The nanobody covered a mixed surface on its target, an mRNA interferase from Oscillospiraceae. Short strands there presented nonpolar side chains and hydroxyl groups, with lysines and arginines scattered along the strands and neighboring loops. All complexes described here were modeled, and every binding outcome is a prediction drawn from those models, not a measurement.

Target sequence: MKHILRGQVYLAILTGTGCEQRGKRPVLIIQNNIGNHFSPTTLVAPITSSKKKRNLPVHVPVESNRHYKDSVILCEQIQVMDKSRLRKKLCTLGDDVMEQVDRAVEVSFDLNGGNTNE

Starting nanobody (VHH) sequence: QVQLVESGGGLVQPGGSLRLSCVASGFTLDFSEVNWFRQAPGKEREFVAGVNLWFGPTYYADSVKGRFTVSRDDAKNTVYLQMNSLKPEDTGVYYCKRDDYDNGEVLWGQGTQVTVSS

A model of the two together, with the target as the first chain:
Amino acid sequence: MKHILRGQVYLAILTGTGCEQRGKRPVLIIQNNIGNHFSPTTLVAPITSSKKKRNLPVHVPVESNRHYKDSVILCEQIQVMDKSRLRKKLCTLGDDVMEQVDRAVEVSFDLNGGNTNE
Amino acid sequence: QVQLVESGGGLVQPGGSLRLSCVASGFTLDFSEVNWFRQAPGKEREFVAGVNLWFGPTYYADSVKGRFTVSRDDAKNTVYLQMNSLKPEDTGVYYCKRDDYDNGEVLWGQGTQVTVSS
């Protein structure tokens, strides 16, 4: 069984139909590591190019640096994924990006009592 | 018009070097991967080497590790394959392939011939 950790980015194999996504796509592991250790599945958020970015609090930008180019984590599109659909590990995101992911997930699931600026 | 064009192939003696180019036209190489494949006469295409253009890791088939290097020049919209210490078994038509991470689209180049013989 693959040993995965929250904050890691993997290529996942998508099998969508019609005009939907097919082939490889980067996904971010957002499930806690107890769940990652014991479950055959995990929770992921897809990553897409910044060209599809809409300036939403549930979208976390990944700004280019010497390691990766601009992209966006879609924290409102969390999905369950069997670990067998994870392929190559690409990278592990830093703590500052993961802190933003934490905030975006809280917004997406309304976890802090709903006190947001409308 | 969108396309990939390979160049830099040719005839070379064993032990020699060549650098192949894969130039994209009509779109920007980003948020995708580019892989080099080769095909010897009577054989199926086989993976040679590749690069993830979002994060930057490179990958190599065992038969070419230590001899071949993939690199990129974003300003020229180009991925390179540096081939050193060439052997007769490296002979074949070399193709570049782009897999787009946002829409799953696959694009192949037309190929460039590499012949290694004395």

Residues are numbered sequentially along each chain, not by an antibody scheme. Each variant carried one substitution and was compared with the template, the best design up to that point, which at first was the starting nanobody.

The substitution Phe31→Leu, in CDR1, was predicted to diminish binding sharply. The phenylalanine had rested against the target's Pro26, Ile47, Thr48, Ser49 and Ser71, whereas the leucine variant could not be placed reliably on the target. Leucine is also hydrophobic, so the loss suggested that this patch needed the breadth or flatness of a ring.

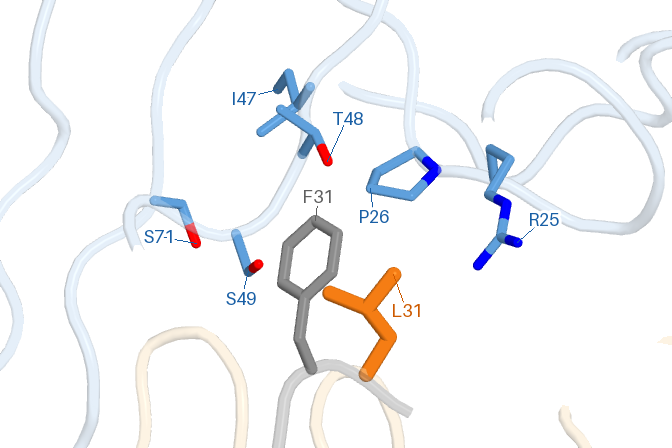
Phe31→Leu beside target Pro26, Ile47, Thr48, Ser49 and Ser71, with the old side chain in gray, the new one in orange and target residues in blue. Only one of the repeated predictions is pictured each time, with dashes for its possible hydrogen bonds; the description keeps to bonds found in a majority of the models.

With Asp102→His, in CDR3, computed binding went far down. The aspartate had hydrogen-bonded to the target's Thr48 and Ser49, including the Ser49 backbone, and lain against Lys52, while its own backbone bonded to target Arg25. Histidine gave no dependable complex, probably because a bulky, mostly neutral ring is a poor stand-in for a carboxylate among hydrogen-bond donors and positive charges.

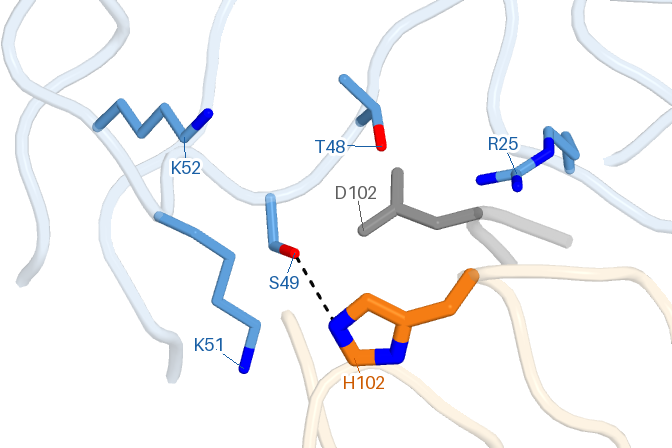
Asp102→His with target Arg25, Thr48, Ser49, Lys51 and Lys52.

In CDR2, Leu53→Arg was predicted to be severely damaging. The leucine had made no lasting contact with the target, so lost contacts could not explain why the variant lacked a convincing binding mode. Arginine may have disturbed the loop or brought unwelcome charge toward a lysine-rich surface.

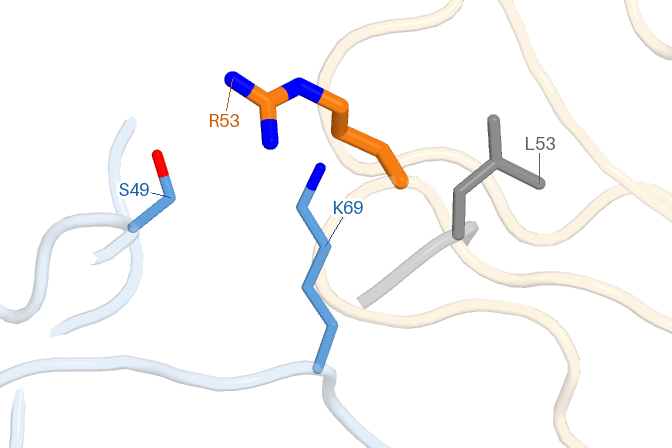
Leu53→Arg with target Ser49 and Lys69.

Phe55→Glu, in the same loop, sent computed binding steeply down. The ring had leaned on the target's Cys91, and with glutamate the model found no trustworthy arrangement. A plausible cause was the cost of stripping water from a charged group at a largely nonpolar spot.

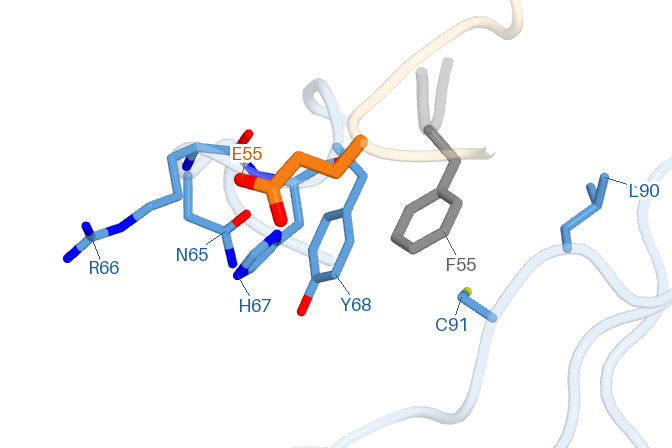
Phe55→Glu, overlaid on the template's pose, with target residues including His67, Tyr68, Leu90 and Cys91.

Phe31→Gly was predicted to weaken binding greatly. Glycine left no side chain to cover the target's Pro26 and Ile47, and the variant's position became uncertain. The empty space and a more flexible CDR1 could both have contributed.

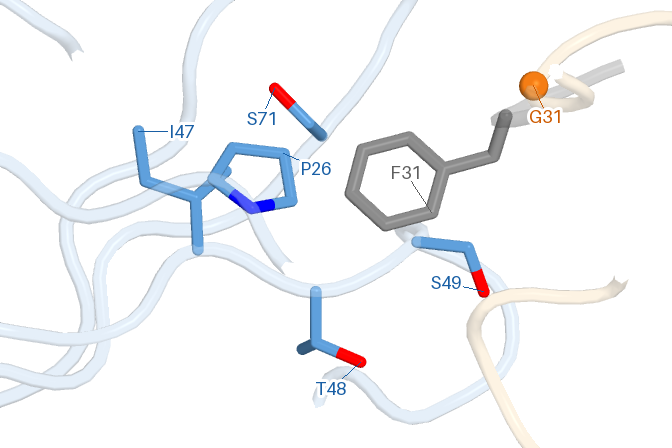
Phe31→Gly, overlaid on the template's pose, with target Pro26, Ile47, Thr48, Ser49 and Ser71.

Next door, Asp30→Ala caused a large drop in computed binding. The aspartate had formed a salt bridge with the target's Lys51, and the alanine variant had no well-defined fit. Alanine offers neither a charge nor much surface for packing, so it may have removed a contact without supplying anything in exchange.

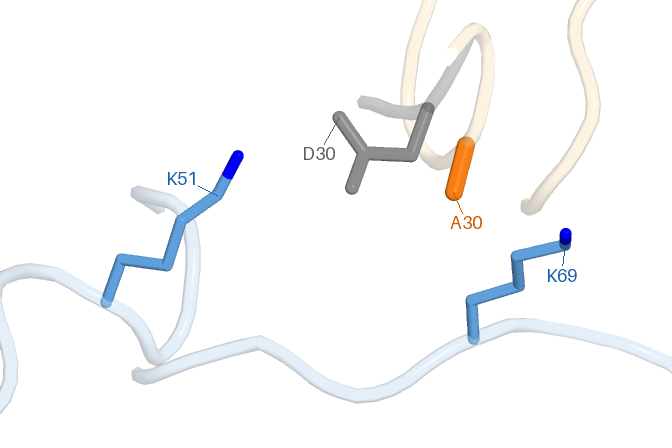
Asp30→Ala, overlaid on the template's pose, with target Lys51 and Lys69.

Asn52→Asp, in CDR2, was predicted to boost binding. The asparagine had only grazed the target's Leu90, but the aspartate packed against it. Elsewhere, the binder's Glu33 gained a salt bridge to target Lys88, while binder Asp30 lost its bridge to Lys51 and binder Tyr101 drew away from Lys24. Since the two side chains are nearly the same shape, the benefit may have come from extra negative charge near a basic surface and a small resettling of the interface. This variant became the template.

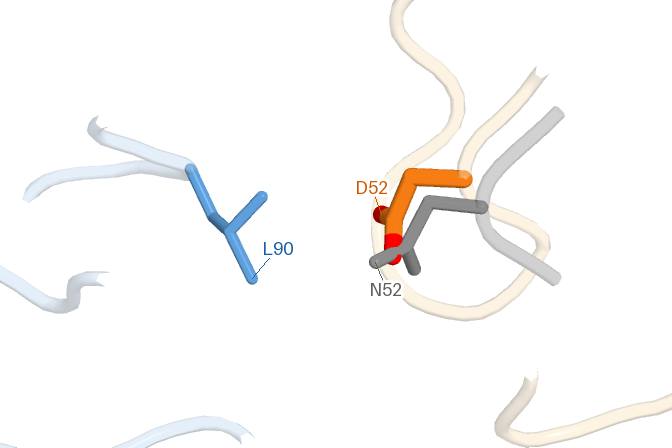
Asn52→Asp with target Leu90.

On that background, Phe55→Asn left computed binding essentially unchanged. The phenylalanine now touched the target's His67 and Cys91, and asparagine kept only Cys91. Evidently the ring was dispensable and a neutral polar group acceptable, but the template stayed as it was.

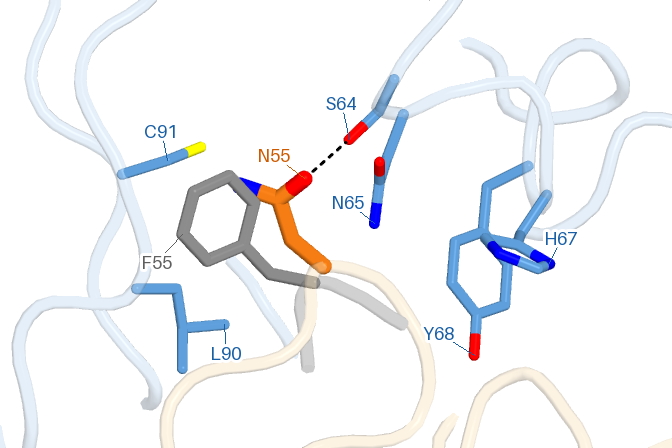
Phe55→Asn with target residues including His67, Leu90 and Cys91.

Phe55→Ile was predicted to be tolerated, with no real gain. Isoleucine gave up the target's His67, kept Cys91 and reached Tyr68 and Leu90. Those nonpolar contacts apparently only made up for the ring, and the substitution was not retained.

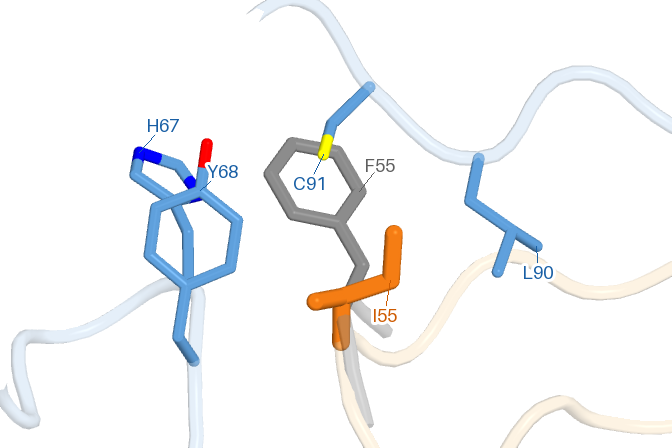
Phe55→Ile with target His67, Tyr68, Leu90 and Cys91.

Computed binding for Phe31→Ile fell a long way. The template's ring still spanned the target's Pro26, Ile47 to Ser49, and Ser71, but the isoleucine variant did not settle into a credible complex. A short side chain that branches close to the backbone probably could not cover the same area.

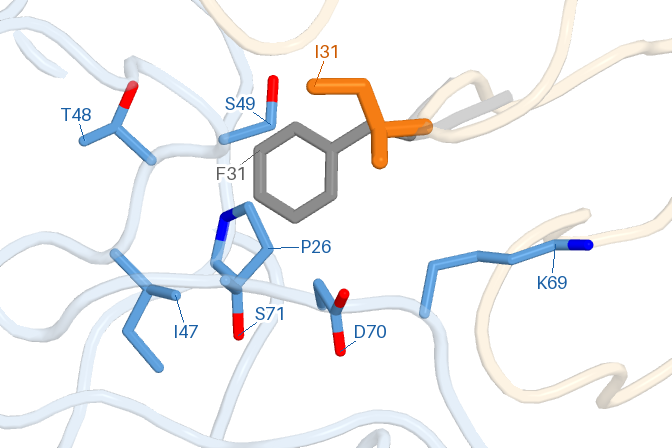
Phe31→Ile, overlaid on the template's pose, with target residues including Pro26, Ile47, Thr48, Ser49 and Ser71.

In CDR3, Tyr101→Glu was predicted to be highly damaging. Tyrosine had lain over the target's Leu11 and Pro26, and glutamate yielded no reliable model. Despite the basic residues nearby, this position seemed to call for nonpolar surface more than for an acid.

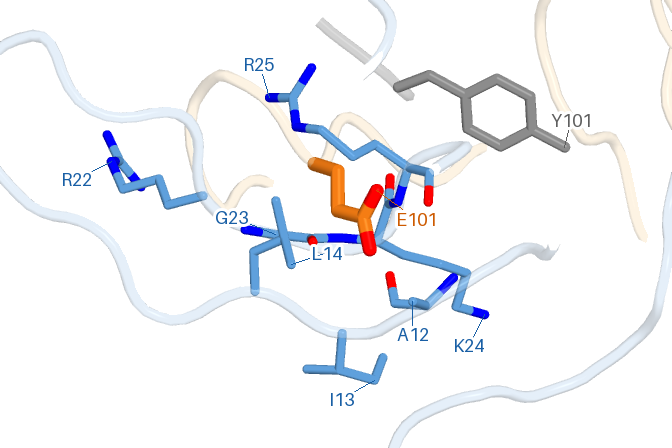
Tyr101→Glu, overlaid on the template's pose, with target residues including Arg22, Gly23, Lys24 and Arg25.

Phe31→Met drove computed binding down heavily. Methionine is long and adaptable, yet in place of the ring on the target's Pro26 and Ile47 it left the complex poorly defined. This strengthened the inference that a rigid, flat side chain mattered there.

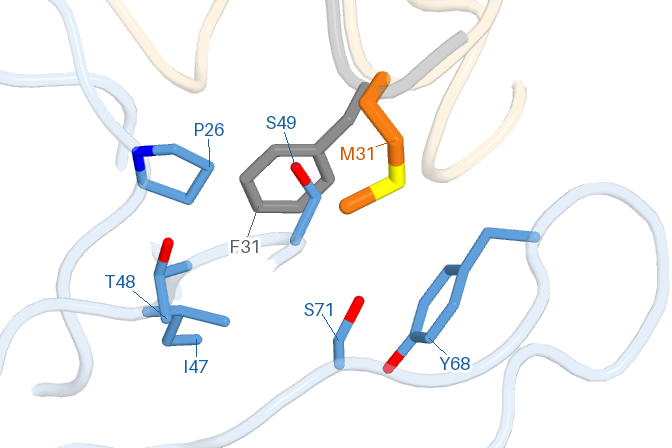
Phe31→Met with target Pro26, Ile47, Thr48, Ser49, Tyr68 and Ser71.

Tyr101→Ala was predicted to diminish binding drastically. A methyl group could hardly replace the ring on the target's Leu11 and Pro26, and no dependable fit emerged. Because alanine added no charge, loss of the ring was the simplest explanation for both results at this position.

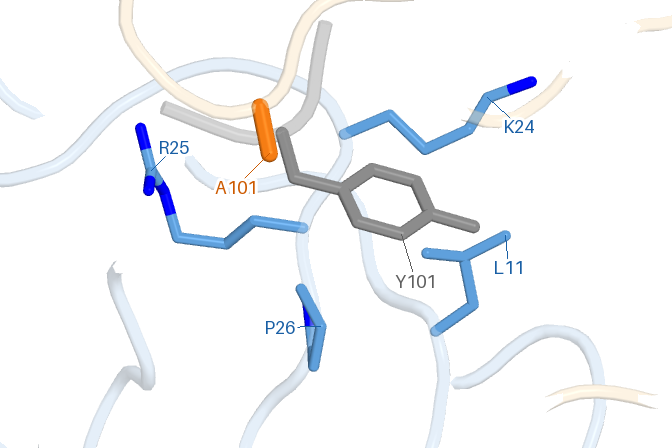
Tyr101→Ala, overlaid on the template's pose, with target Leu11, Lys24, Arg25 and Pro26.

With Asp102→Glu, computed binding held about level. Glutamate preserved the backbone bond to the target's Arg25 and a hydrogen bond to Ser49, but lost the bonds to Thr48 and the Ser49 backbone. The neighbors adjusted: binder Trp54 exchanged target Val9 and Pro26 for Ser49, binder Phe55 reached Pro26, and binder Phe31 left Ile47. Set beside the histidine result, this suggested that the carboxylate mattered more than its exact reach. The template kept aspartate.

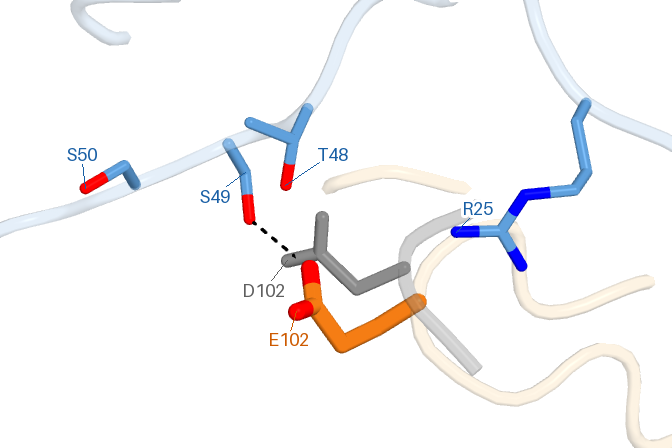
Asp102→Glu with target Arg25, Thr48, Ser49 and Ser50.

Phe55→Met was predicted to be advantageous. Methionine packed on the target's Cys91 and lost the ring's contact with His67. Asparagine had done the same without benefit, so the contacts alone did not explain the gain, though a flexible, nonpolar chain may have fitted more comfortably. Met55 joined Asp52 in the template.

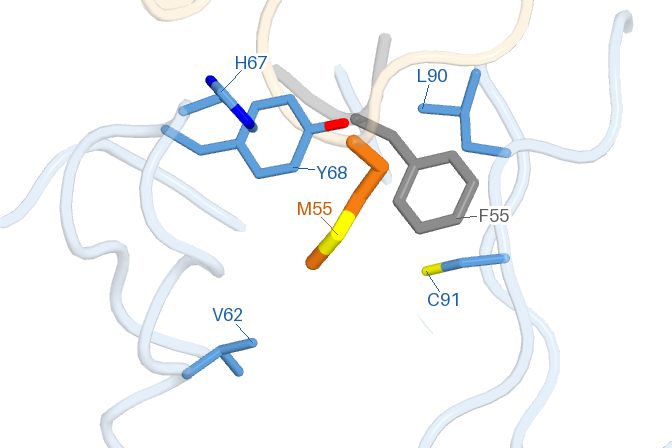
Phe55→Met with target Val62, His67, Tyr68, Leu90 and Cys91.

For Asp99→Gly, in CDR3, computed binding went down sharply. In the template, the aspartate lay against the target's Lys24 and formed a salt bridge with it, while the glycine variant could not be positioned with any certainty. Losing the charge pair and loosening the loop were both plausible causes.

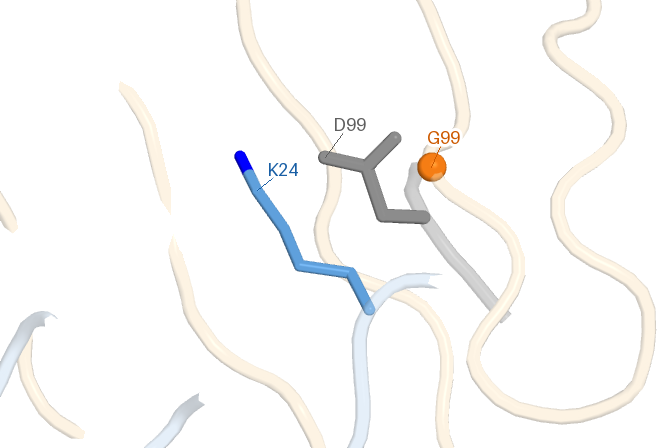
Asp99→Gly with target Lys24.

Phe31→Leu, repeated on the updated template, was predicted to be very damaging. The ring had been covering the target's Pro26 and Ile47 to Ser49, and leucine again gave no convincing complex. The gains in CDR2 had apparently not relaxed the need for it.

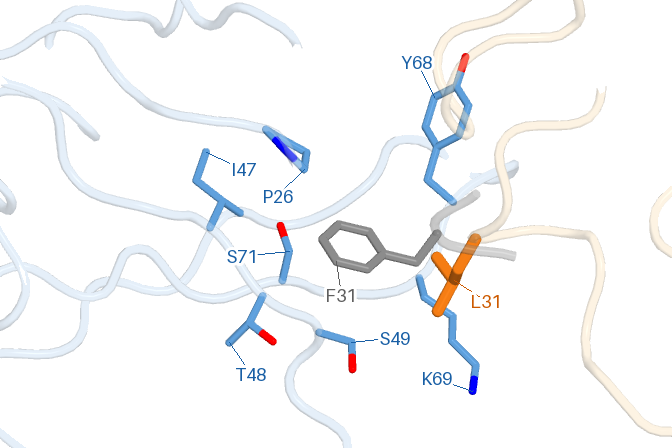
Phe31→Leu, overlaid on the template's pose, with target residues including Pro26, Ile47, Thr48 and Ser49.

With Asp30→Trp, computed binding went up. The aspartate had by now paired with the target's Lys69, and tryptophan traded that salt bridge for packing against Arg66 and Asp70 in the same loop. A negative charge was thus not required in this template. The broad indole probably supplied replacement surface that alanine, tested on the starting nanobody, could not. Trp30 was carried forward.

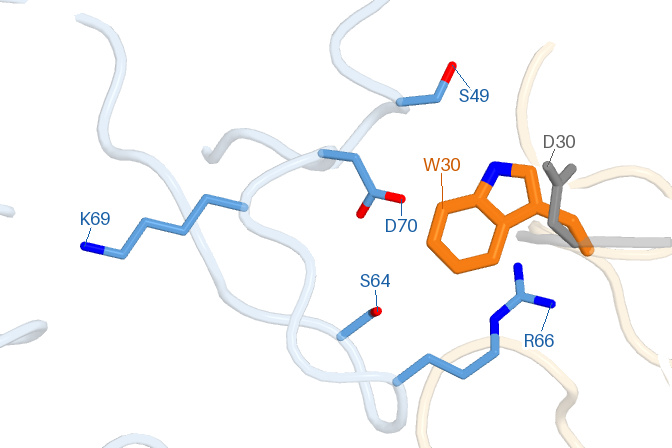
Asp30→Trp with target Ser49, Ser64, Arg66, Lys69 and Asp70.

In CDR2, Trp54→Tyr was predicted to cut binding severely. Tryptophan had nestled among the target's Val9, Pro26, Ile47, Val62, Ser64 and Leu90, hydrogen-bonding to Ser71 and pairing backbone to backbone with Asn65. The tyrosine variant had no reliable placement. Although also aromatic, tyrosine is smaller and holds its polar group elsewhere, so it probably could not reproduce that fit.

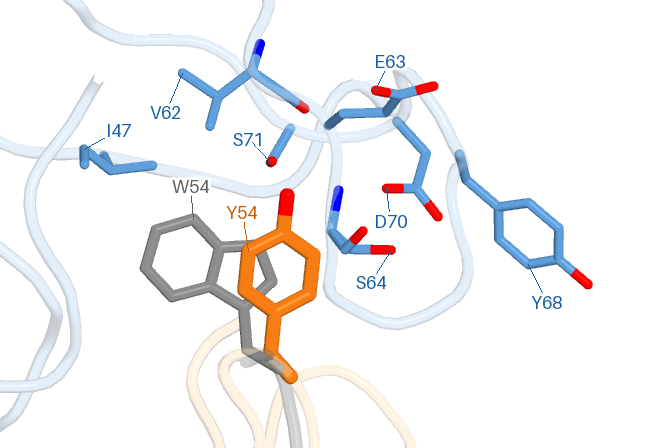
Trp54→Tyr, overlaid on the template's pose, with target residues including Ile47, Val62, Ser64 and Ser71.

The best design overall was Asp30→Trp/Asn52→Asp/Phe55→Met. Its predicted binding was far better than the starting nanobody's, although the modeled interface carried only moderate confidence.

Final nanobody sequence: QVQLVESGGGLVQPGGSLRLSCVASGFTLWFSEVNWFRQAPGKEREFVAGVDLWMGPTYYADSVKGRFTVSRDDAKNTVYLQMNSLKPEDTGVYYCKRDDYDNGEVLWGQGTQVTVSS

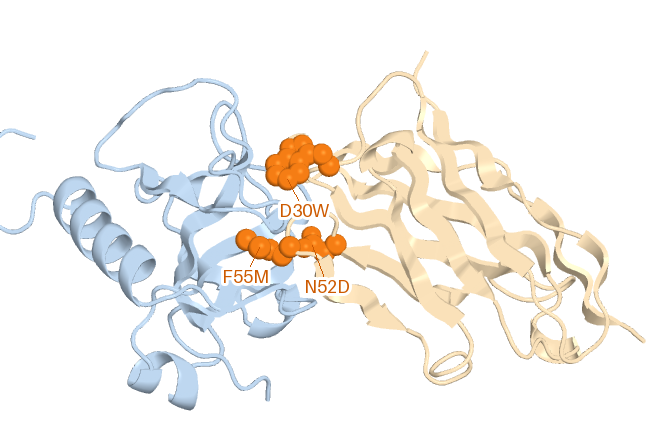
The whole final complex, with the target in pale blue, the binder in pale orange and side chains that differ from the start as orange spheres.

For this target, the predictions favored an aromatic core: binder Phe31 over target Pro26 and Ile47, binder Trp54 in the hollow between target Val9, Ile47 and Leu90, and binder Tyr101 on target Leu11 and Pro26. Around it they favored acids, with binder Asp99 facing target Lys24 and a carboxylate at binder position 102 beside target Arg25 and Ser49. Binder Glu33 also paired with target Lys24 and Lys88, and framework Asp74 with target Arg66, but neither was varied.

The gains came from the more adaptable positions, where the models preferred tryptophan at binder position 30, aspartate at 52 and methionine at 55. They argued against replacing the core rings with smaller or nonaromatic side chains, removing the acids at 99 and 102, trimming position 30 to alanine, and putting arginine at 53. Even on this basic surface, negative charge was favored only in the right places, and glutamate was predicted to be harmful at binder positions 55 and 101, which faced nonpolar parts of the target.